Antibody Fv substitutions against a DUF3168 domain-containing protein

Target, a DUF3168 domain-containing protein: MVHARTNIRRAFIDLLIGATDAGARIYDSRIYTLEKRSLPEIIVFSDHEEIITDTISWPRSQERSLRVSVECYVKSGNEVSSAVDNISAQVESLILASSNLGGICKDCRLEATDISLNNDGEQPVALASLVFAVLYRTLENSPEIIV

Starting Fv, numbered sequentially along each chain: VH: QVQLQESGPGLVAPSQSLSITCTVSGFSLTKYNVNWVRQPPGKGLEWLGMIVYVGDKLYNSALKSRLSISKDNSKSQVFLKMNSLHTDDTARYYCARLISHSFDYWGQGTTVTVSS VL: DIVLTQSPASLSASVGETVTITCRASGNIDKYLAWYQQKQGKSPQLLVYYTDELADGVPSRFSGSGSGTQYSLKINSLQPDDFGSYYCQHSDSQFTFGGGTKLEIK

Computed backbone of the complex, before any changes:
């Protein structure tokens, strides 16, 4: 049994794999330093969740707003802005057209896109970080089950 | 209940084309990615390509010029075409469903022999 | 692109023995490695994904481990049904299999 957050991140991966300029390089939570030969690459992670217990009936229910970041790394170069915009558009279209991640959540919205363009000589990379808010519900003491 | 089943021609002459059909059941081609993998007799597995649920395709770069993958969502069928066959293309051909980064369900495979 | 090298290529063992099969990647693959079992004349079957997660229905005598570039599949207390070929697999820009390990009864 895995936490519902893990299932939500896996849903992002399933919607993106093979469908963007990153090909099959769509991964859950990065552990290692990127290498230029592995770009484009997409990393999906979650770093914040807000929880509201909003019923008084037993058992109580929790509404959760999970922040899921989709980080798109591309090679920096002459056409880097176009490459970043292209992969960002692919991610936005796929996630927001998915009908709430294939029906596993109540809502999925894009909240922000942060773009970092840099050129550091030997291994220049650019990043688009797309931040999604994912709304879902769990019962207390059952964090692995989306209700 | 998830099933994949390949059907192909069996025997094909060199320089001709190969066409194989993968018929799926228990899941929708509009939601899942399907891959083609082959295995020459007595040898290992070689990935050929994938058709993504939205219709995009990835191919093995060494074979890309000879491969074409397509699908018909309403018939639950995925098609593999390979041109300019060599005797080295003799293999068992599988279709398989992708979940995340792995193939969780495989068809039984169909054997194709390329021989004059 | 990533190349997977399996060792040994073949292995003979007796029922009840414990064996370890290895898979080396040409670069860091961040634990994105799967293992498949293929019995003679049958289709491959998923055993392990993400290095150490067992697929549904796989007995606990199978275990995966590894990190970085080196990964292993361990089979404790071999059963007659465990003999066959084993393949590792990774996905990058493409899907790549190792060359396979054939496990034969001694």
């Amino acid at each position: 049994m895995v936490h519902a957050r893990t299932n939500i991140r896996r849903a992002f991966i399933d919607l993106l794999i093979g469908a963007t300029d990153a090909g099959a390089r769509i991964y859950d939570s990065r552990i290692y330093t990127l290498e230029k030969r592995s770009l484009p690459e997409i990393i999906v992670f979650s770093d914040h969740e807000e929880i509201i217990t909003d019923t008084i009936s037993w058992p109580r229910s929790q509404e959760r707003s999970l922040r899921v970041s989709v980080e798109c790394y591309v090679k920096s170069g002459n056409e880097v802005s176009s490459a970043v915009d292209n992969i960002s558009a692919q991610v936005e279209s796929l996630i927001l057209a998915s009908s709430n991640l294939g029906g596993i959540c109540k809502d999925c919205r894009l909240e922000a896109t942060d773009i970092s363009l840099n050129n550091d000589g030997e291994q220049p990379v650019a990043l688009a970080s797309l931040v999604f808010a994912v709304l879902y519900r769990t019962l207390e003491n059952s964090p692995e089950i989306i209700v | 209940q998830v099933q994949l089943q390949e059907s192909g021609p069996g025997l094909v002459a060199p320089s001709q084309s190969l066409s194989i059909t993968c018929t799926v059941s228990g899941f929708s081609l509009t939601k899942y990615n399907v891959n083609w993998v082959r295995q020459p007799p007595g040898k290992g597995l070689e990935w050929l390509g994938m058709i993504v649920y939205v219709g995009d395709k990835l191919y093995n770069s060494a074979l890309k010029s000879r491969l074409s993958i397509s699908k018909d969502n309403s018939k639950s069928q995925v098609f593999l075409k390979m041109n300019s066959l060599h005797t080295d293309d003799t293999a068992r051909y599988y279709c398989a469903r992708l979940i995340s980064h792995s193939f969780d369900y495989w068809g039984q495979g169909t054997t194709v022999t390329v021989s004059s | 692109d990533i190349v997977l090298t399996q060792s040994p290529a073949s292995l003979s063992a007796s029922v009840g023995e414990t064996v370890t099969i290895t898979c080396r990647a040409s670069g860091n693959i961040d634990k994105y490695l799967a293992w498949y079992q293929q019995k003679q004349g049958k289709s491959p079957q998923l055993l392990v994904y993400y290095t150490d997660e067992l697929a549904d229905g796989v007995p606990s005598r199978f275990s995966g481990s590894g990190s970085g570039t080196q990964y292993s599949l361990k089979i404790n207390s071999l059963q007659p049904d465990d003999f066959g070929s084993y393949y590792c697999q990774h996905s990058d820009s493409q899907f790549t299999f190792g060359g396979g390990t054939k496990l034969e009864i001694k």

All structures and changes in binding described here were predicted by computation, and none was measured.

1. Heavy H101Y, in CDR-H3, ranked far worse than the starting design. The histidine had rested against target I17 and Y27 and hydrogen-bonded to the I26 backbone. Tyrosine kept that bond but packed against I13, I17 and I26, leaving Y27, which also lost its hydrogen bond to the light S91 backbone. The larger ring probably disturbed the fit around target Y27.

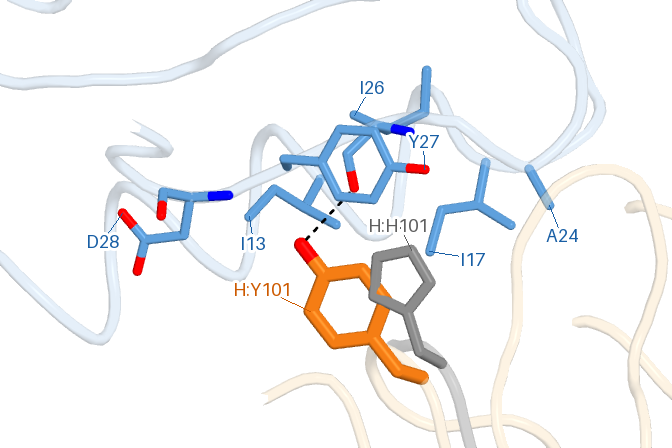
Heavy H101Y, with the old side chain in gray, the new one in orange, and target residues including I13, I17, I26 and Y27 in blue. Dashes in these pictures mark polar contacts in a single prediction; the text counts only contacts that most of the models share.

2. With heavy L98G, also in CDR-H3, computed binding went down sharply. Leucine had covered target I17, whereas glycine made no lasting contact. Heavy M50 now met I17 but apparently could not replace the missing hydrophobic side chain, and the bond from light S91 to target Y27 was again lost.

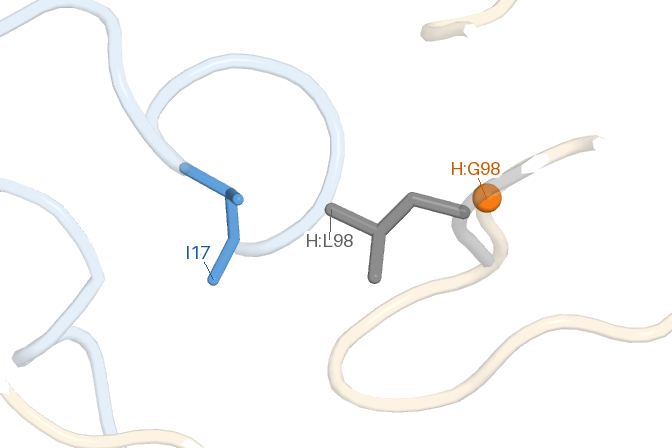
Heavy L98G beside target I17.

3. Heavy S100K, in the same loop, was expected to be a much weaker binder than the start. The serine's backbone had hydrogen-bonded to D14 on a target helix. The mutant could not be placed reliably on the target, so contacts did not explain the drop.

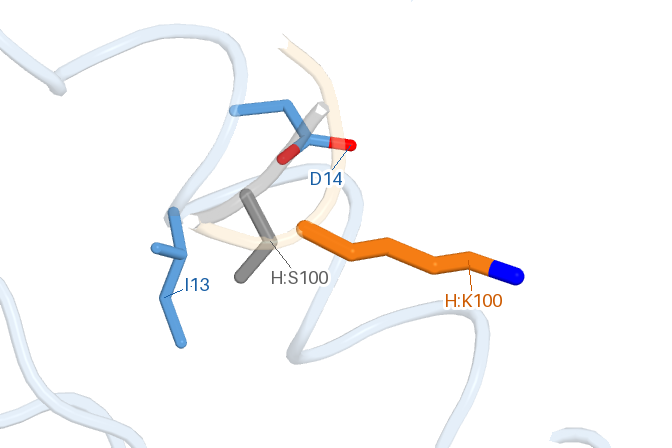
Heavy S100K with target I13 and D14.

4. The CDR-H1 substitution heavy N33F ranked far lower than the start. Asparagine had only grazed target I17. A bulky ring may not have fitted there, but the mutant's modelled position was too uncertain to tell.

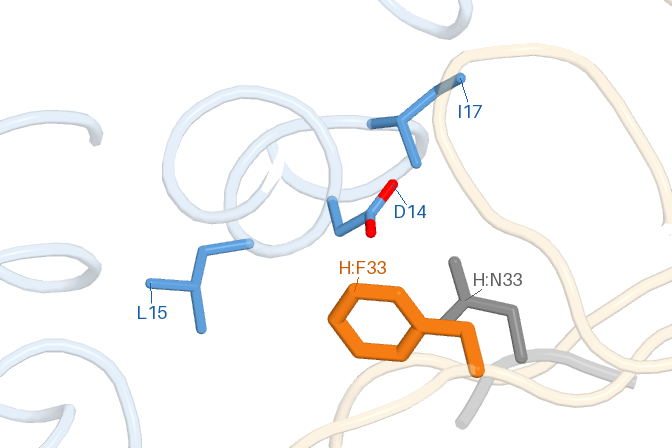
Heavy N33F near target D14, L15 and I17.

5. Computed binding went up with heavy D56N, in CDR-H2, and this mutant became the current lead. Aspartate had scarcely reached target loop residues G18 and A19, while asparagine hydrogen-bonded to the A19 backbone. A neutral amide, able to donate as well as accept hydrogen bonds, probably suited this uncharged stretch better.

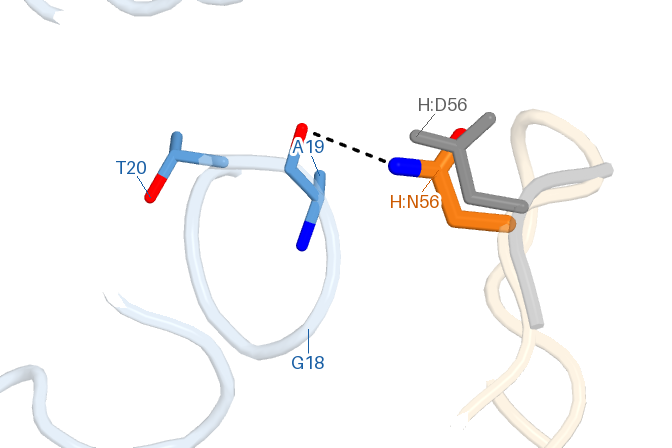
Heavy D56N alongside target G18, A19 and T20.

6. Heavy Y53N in CDR-H2, combined with light F95L in CDR-L3, ranked far worse than the current lead. The tyrosine had lain against target L15 and hydrogen-bonded to its backbone, but asparagine only brushed D14 and L15. The phenylalanine had packed against target A24, which leucine hardly reached. Losing either aromatic ring could have mattered, and this mutant did not separate them.

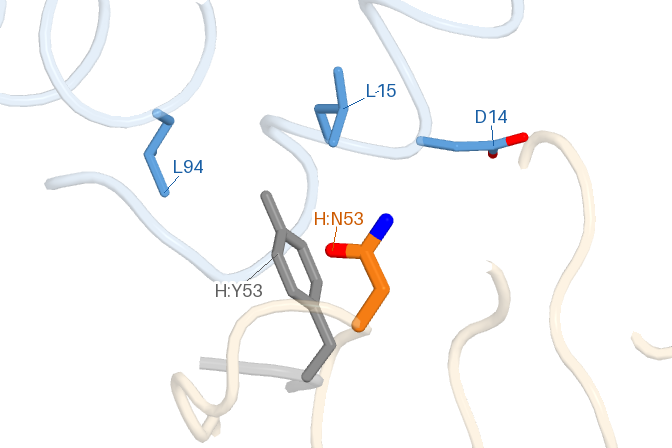
Heavy Y53N with target D14, L15 and L94.

7. Light D30G, in CDR-L1, ranked higher and joined heavy D56N in the current lead. Aspartate had leaned on target R30, whereas glycine merely skimmed I31. Elsewhere, heavy S100 gained a further hydrogen bond to target D14, and light K31 formed a salt bridge with target D28, though it also approached the like-charged R10. Heavy V54 lost contact with target L94. The benefit seemed indirect, perhaps because glycine let the loop settle differently.

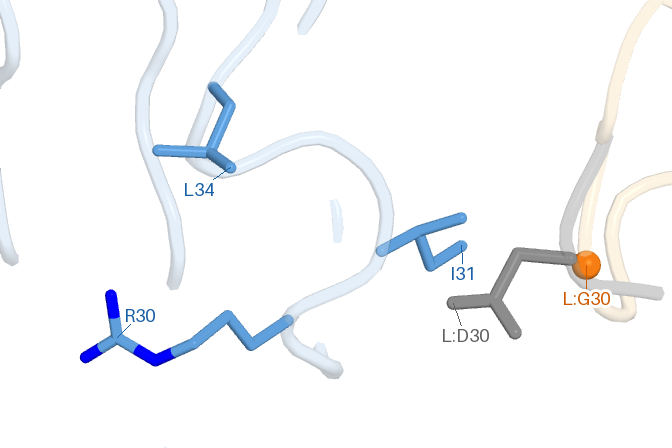
Light D30G near target R30, I31 and L34.

8. Heavy Y53N on its own ranked worse than the new lead. The packing and backbone hydrogen bond at target L15 disappeared, and asparagine found no stable partner, although heavy V54 returned to target L94. The drop was smaller than in mutant 6, suggesting that light F95L had also done harm, though the two mutants came from different leads.

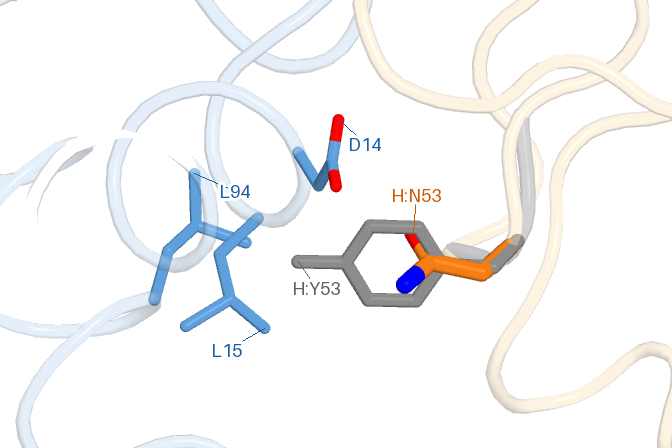
Heavy Y53N shown against target D14, L15 and L94.

9. Computed binding went down when heavy L58E, in CDR-H2, was paired with heavy S100E. Leucine had sat against target G23, and its replacement made only glancing contact with G18 and G23. Heavy E100 kept the backbone bond to target D14 and gained packing and a salt bridge with R10, but brought its negative charge close to D14. That repulsion, the lost leucine packing or both may have outweighed the salt bridge.

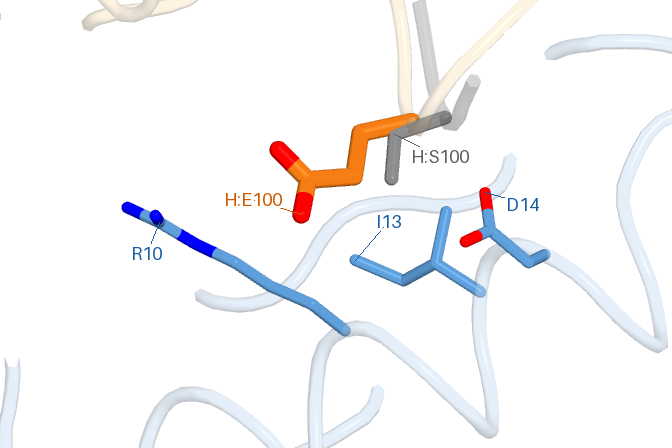
Heavy S100E with target R10, I13 and D14.

10. Heavy I99L, in CDR-H3, left computed binding essentially unchanged and was not kept. Both isomers made only marginal contact with target D14, so the exchange probably altered little at the interface.

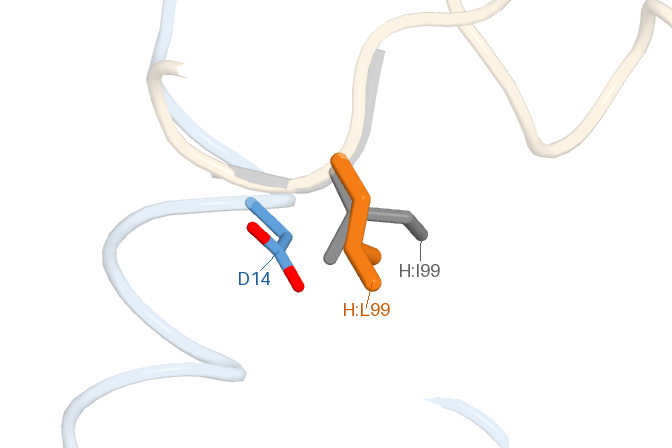
Heavy I99L next to target D14.

11. The mutant carrying light Y32I in CDR-L1 and light Y50K in CDR-L2 was expected to be a far weaker binder than the current lead. Light Y32 had packed against target Y27 and I31 and hydrogen-bonded to the backbone and side chain of D28. Isoleucine, lacking a hydroxyl, kept only the Y27 packing. Light Y50 had rested on target R10, while lysine instead formed a salt bridge with D28. Light K31 lost its own bridge to D28 and its closeness to R10, and heavy S100 lost its side-chain bond to target D14. The new bridge thus seemed only to replace an existing one, although neither substitution could be blamed individually.

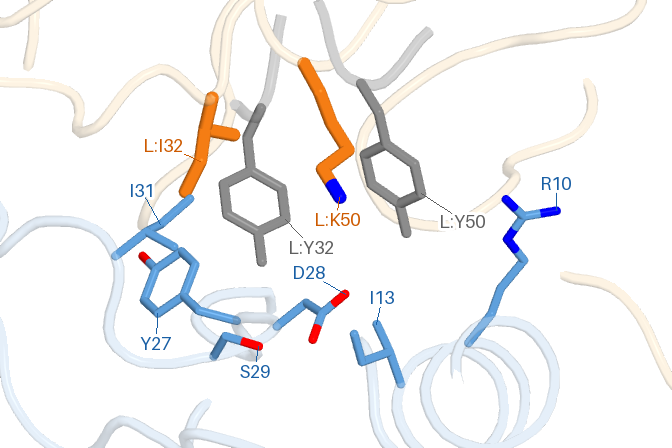
Light Y32I and light Y50K among target residues including R10, Y27, D28 and I31.

12. Heavy V52Y, in CDR-H2, sent computed binding steeply down. Tyrosine lay against target G18 and A19, as valine had, and heavy V54 regained target L94. However, heavy N56 no longer packed against target A19, and heavy S100 lost its side-chain bond to target D14. The extra bulk may have pushed these residues out of position.

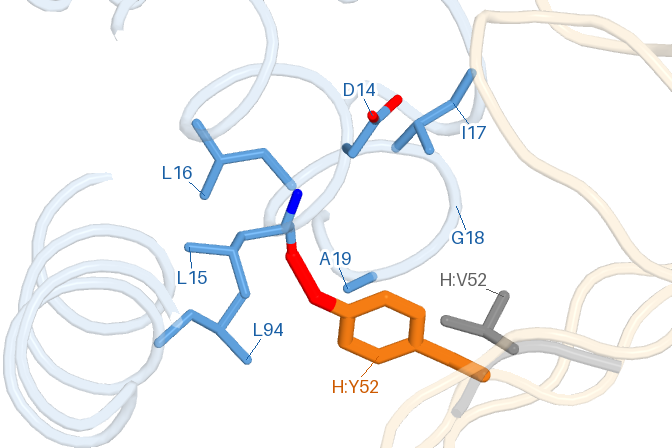
Heavy V52Y with target D14 through A19 and L94.

13. Heavy N33Q ranked lower than the current lead, in which the asparagine hydrogen-bonded to the target I17 backbone. Glutamine reached the backbones of both D14 and I17, and heavy Y53 and V54 gained contact with target L94. Yet the heavy N56 packing and heavy S100 bond were lost, as in mutant 12. The longer side chain plausibly made its new bond at the expense of the surrounding fit.

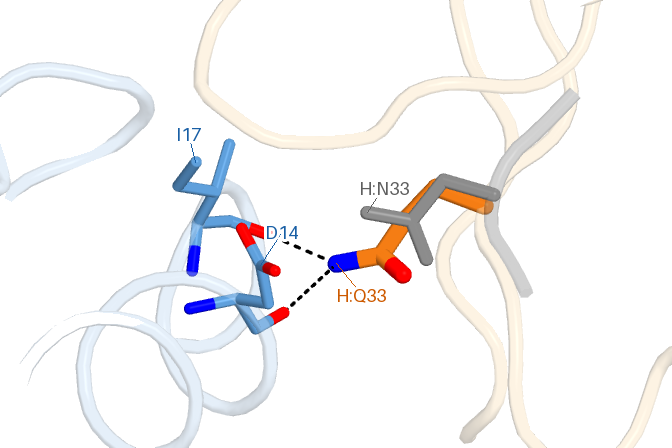
Heavy N33Q beside target D14 and I17.

14. Light G27S, in CDR-L1, ranked about level with the current lead and was not carried forward. Neither glycine nor serine engaged the target consistently.

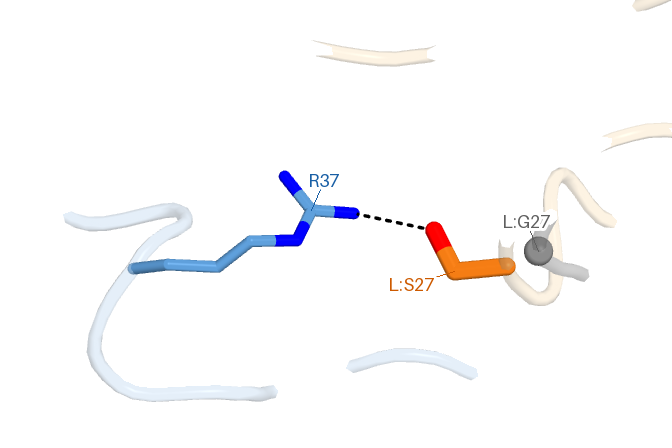
Light G27S with target R37.

15. Heavy S100H together with light S93D, in CDR-L3, ranked better and became the current lead. Histidine preserved the serine's backbone and side-chain bonds to target D14 and added packing against R10. Light S93 had been at the edge of contact with target R25, whereas aspartate packed against it and formed a salt bridge. Heavy V54 also recovered target L94. Both substitutions looked chemically suitable, but their contributions were not isolated.

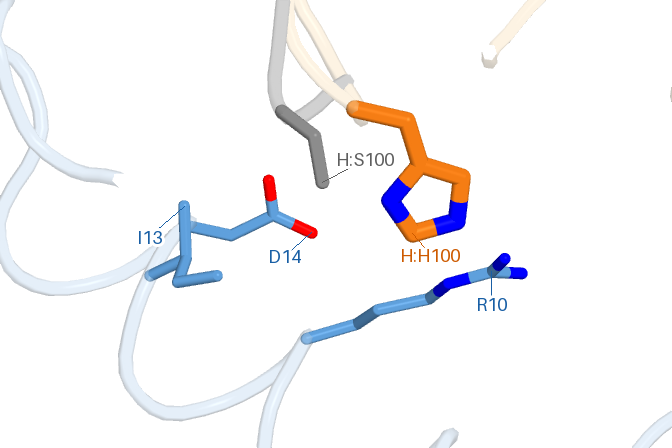
Heavy S100H with target R10, I13 and D14.

The best design overall was mutant 15, carrying heavy D56N, heavy S100H, light D30G and light S93D. It ranked far higher than the start, and its interface was predicted with confidence.

Final Fv: VH: QVQLQESGPGLVAPSQSLSITCTVSGFSLTKYNVNWVRQPPGKGLEWLGMIVYVGNKLYNSALKSRLSISKDNSKSQVFLKMNSLHTDDTARYYCARLIHHSFDYWGQGTTVTVSS VL: DIVLTQSPASLSASVGETVTITCRASGNIGKYLAWYQQKQGKSPQLLVYYTDELADGVPSRFSGSGSGTQYSLKINSLQPDDFGSYYCQHSDDQFTFGGGTKLEIK

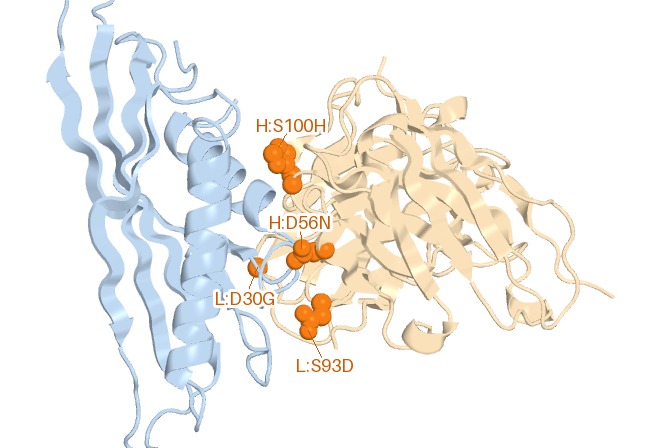
The whole final complex, with the target in pale blue, the binder in pale orange and the side chains that differ from the start as orange spheres.

Along target L15 to A19, the predictions favored close packing combined with hydrogen bonds to the backbone. This meant hydrophobic heavy L98 against I17, compact heavy V52 against G18 and A19, aromatic heavy Y53 on L15, and short neutral amides at heavy N33 and N56. Heavy H101 spanned target I17 and Y27 and was preferred to tyrosine.

Around the target's charged residues, the favored design had heavy H100 bonding to D14 while resting on R10, acidic light E53 and D93 facing R10 and R25, and glycine at light 30, next to the light K31 that paired with target D28. It also retained aromatic light Y32, Y50 and F95 against target Y27, R10 and A24, and heavy L58 on target G23. Of this group, only light G30 was tested alone.

The predictions argued against enlarging heavy 33, 52 or 101, removing hydrophobic or aromatic packing, and probably placing either charge at heavy 100, close to both target R10 and D14. They favored new polar contacts that left the main packing intact.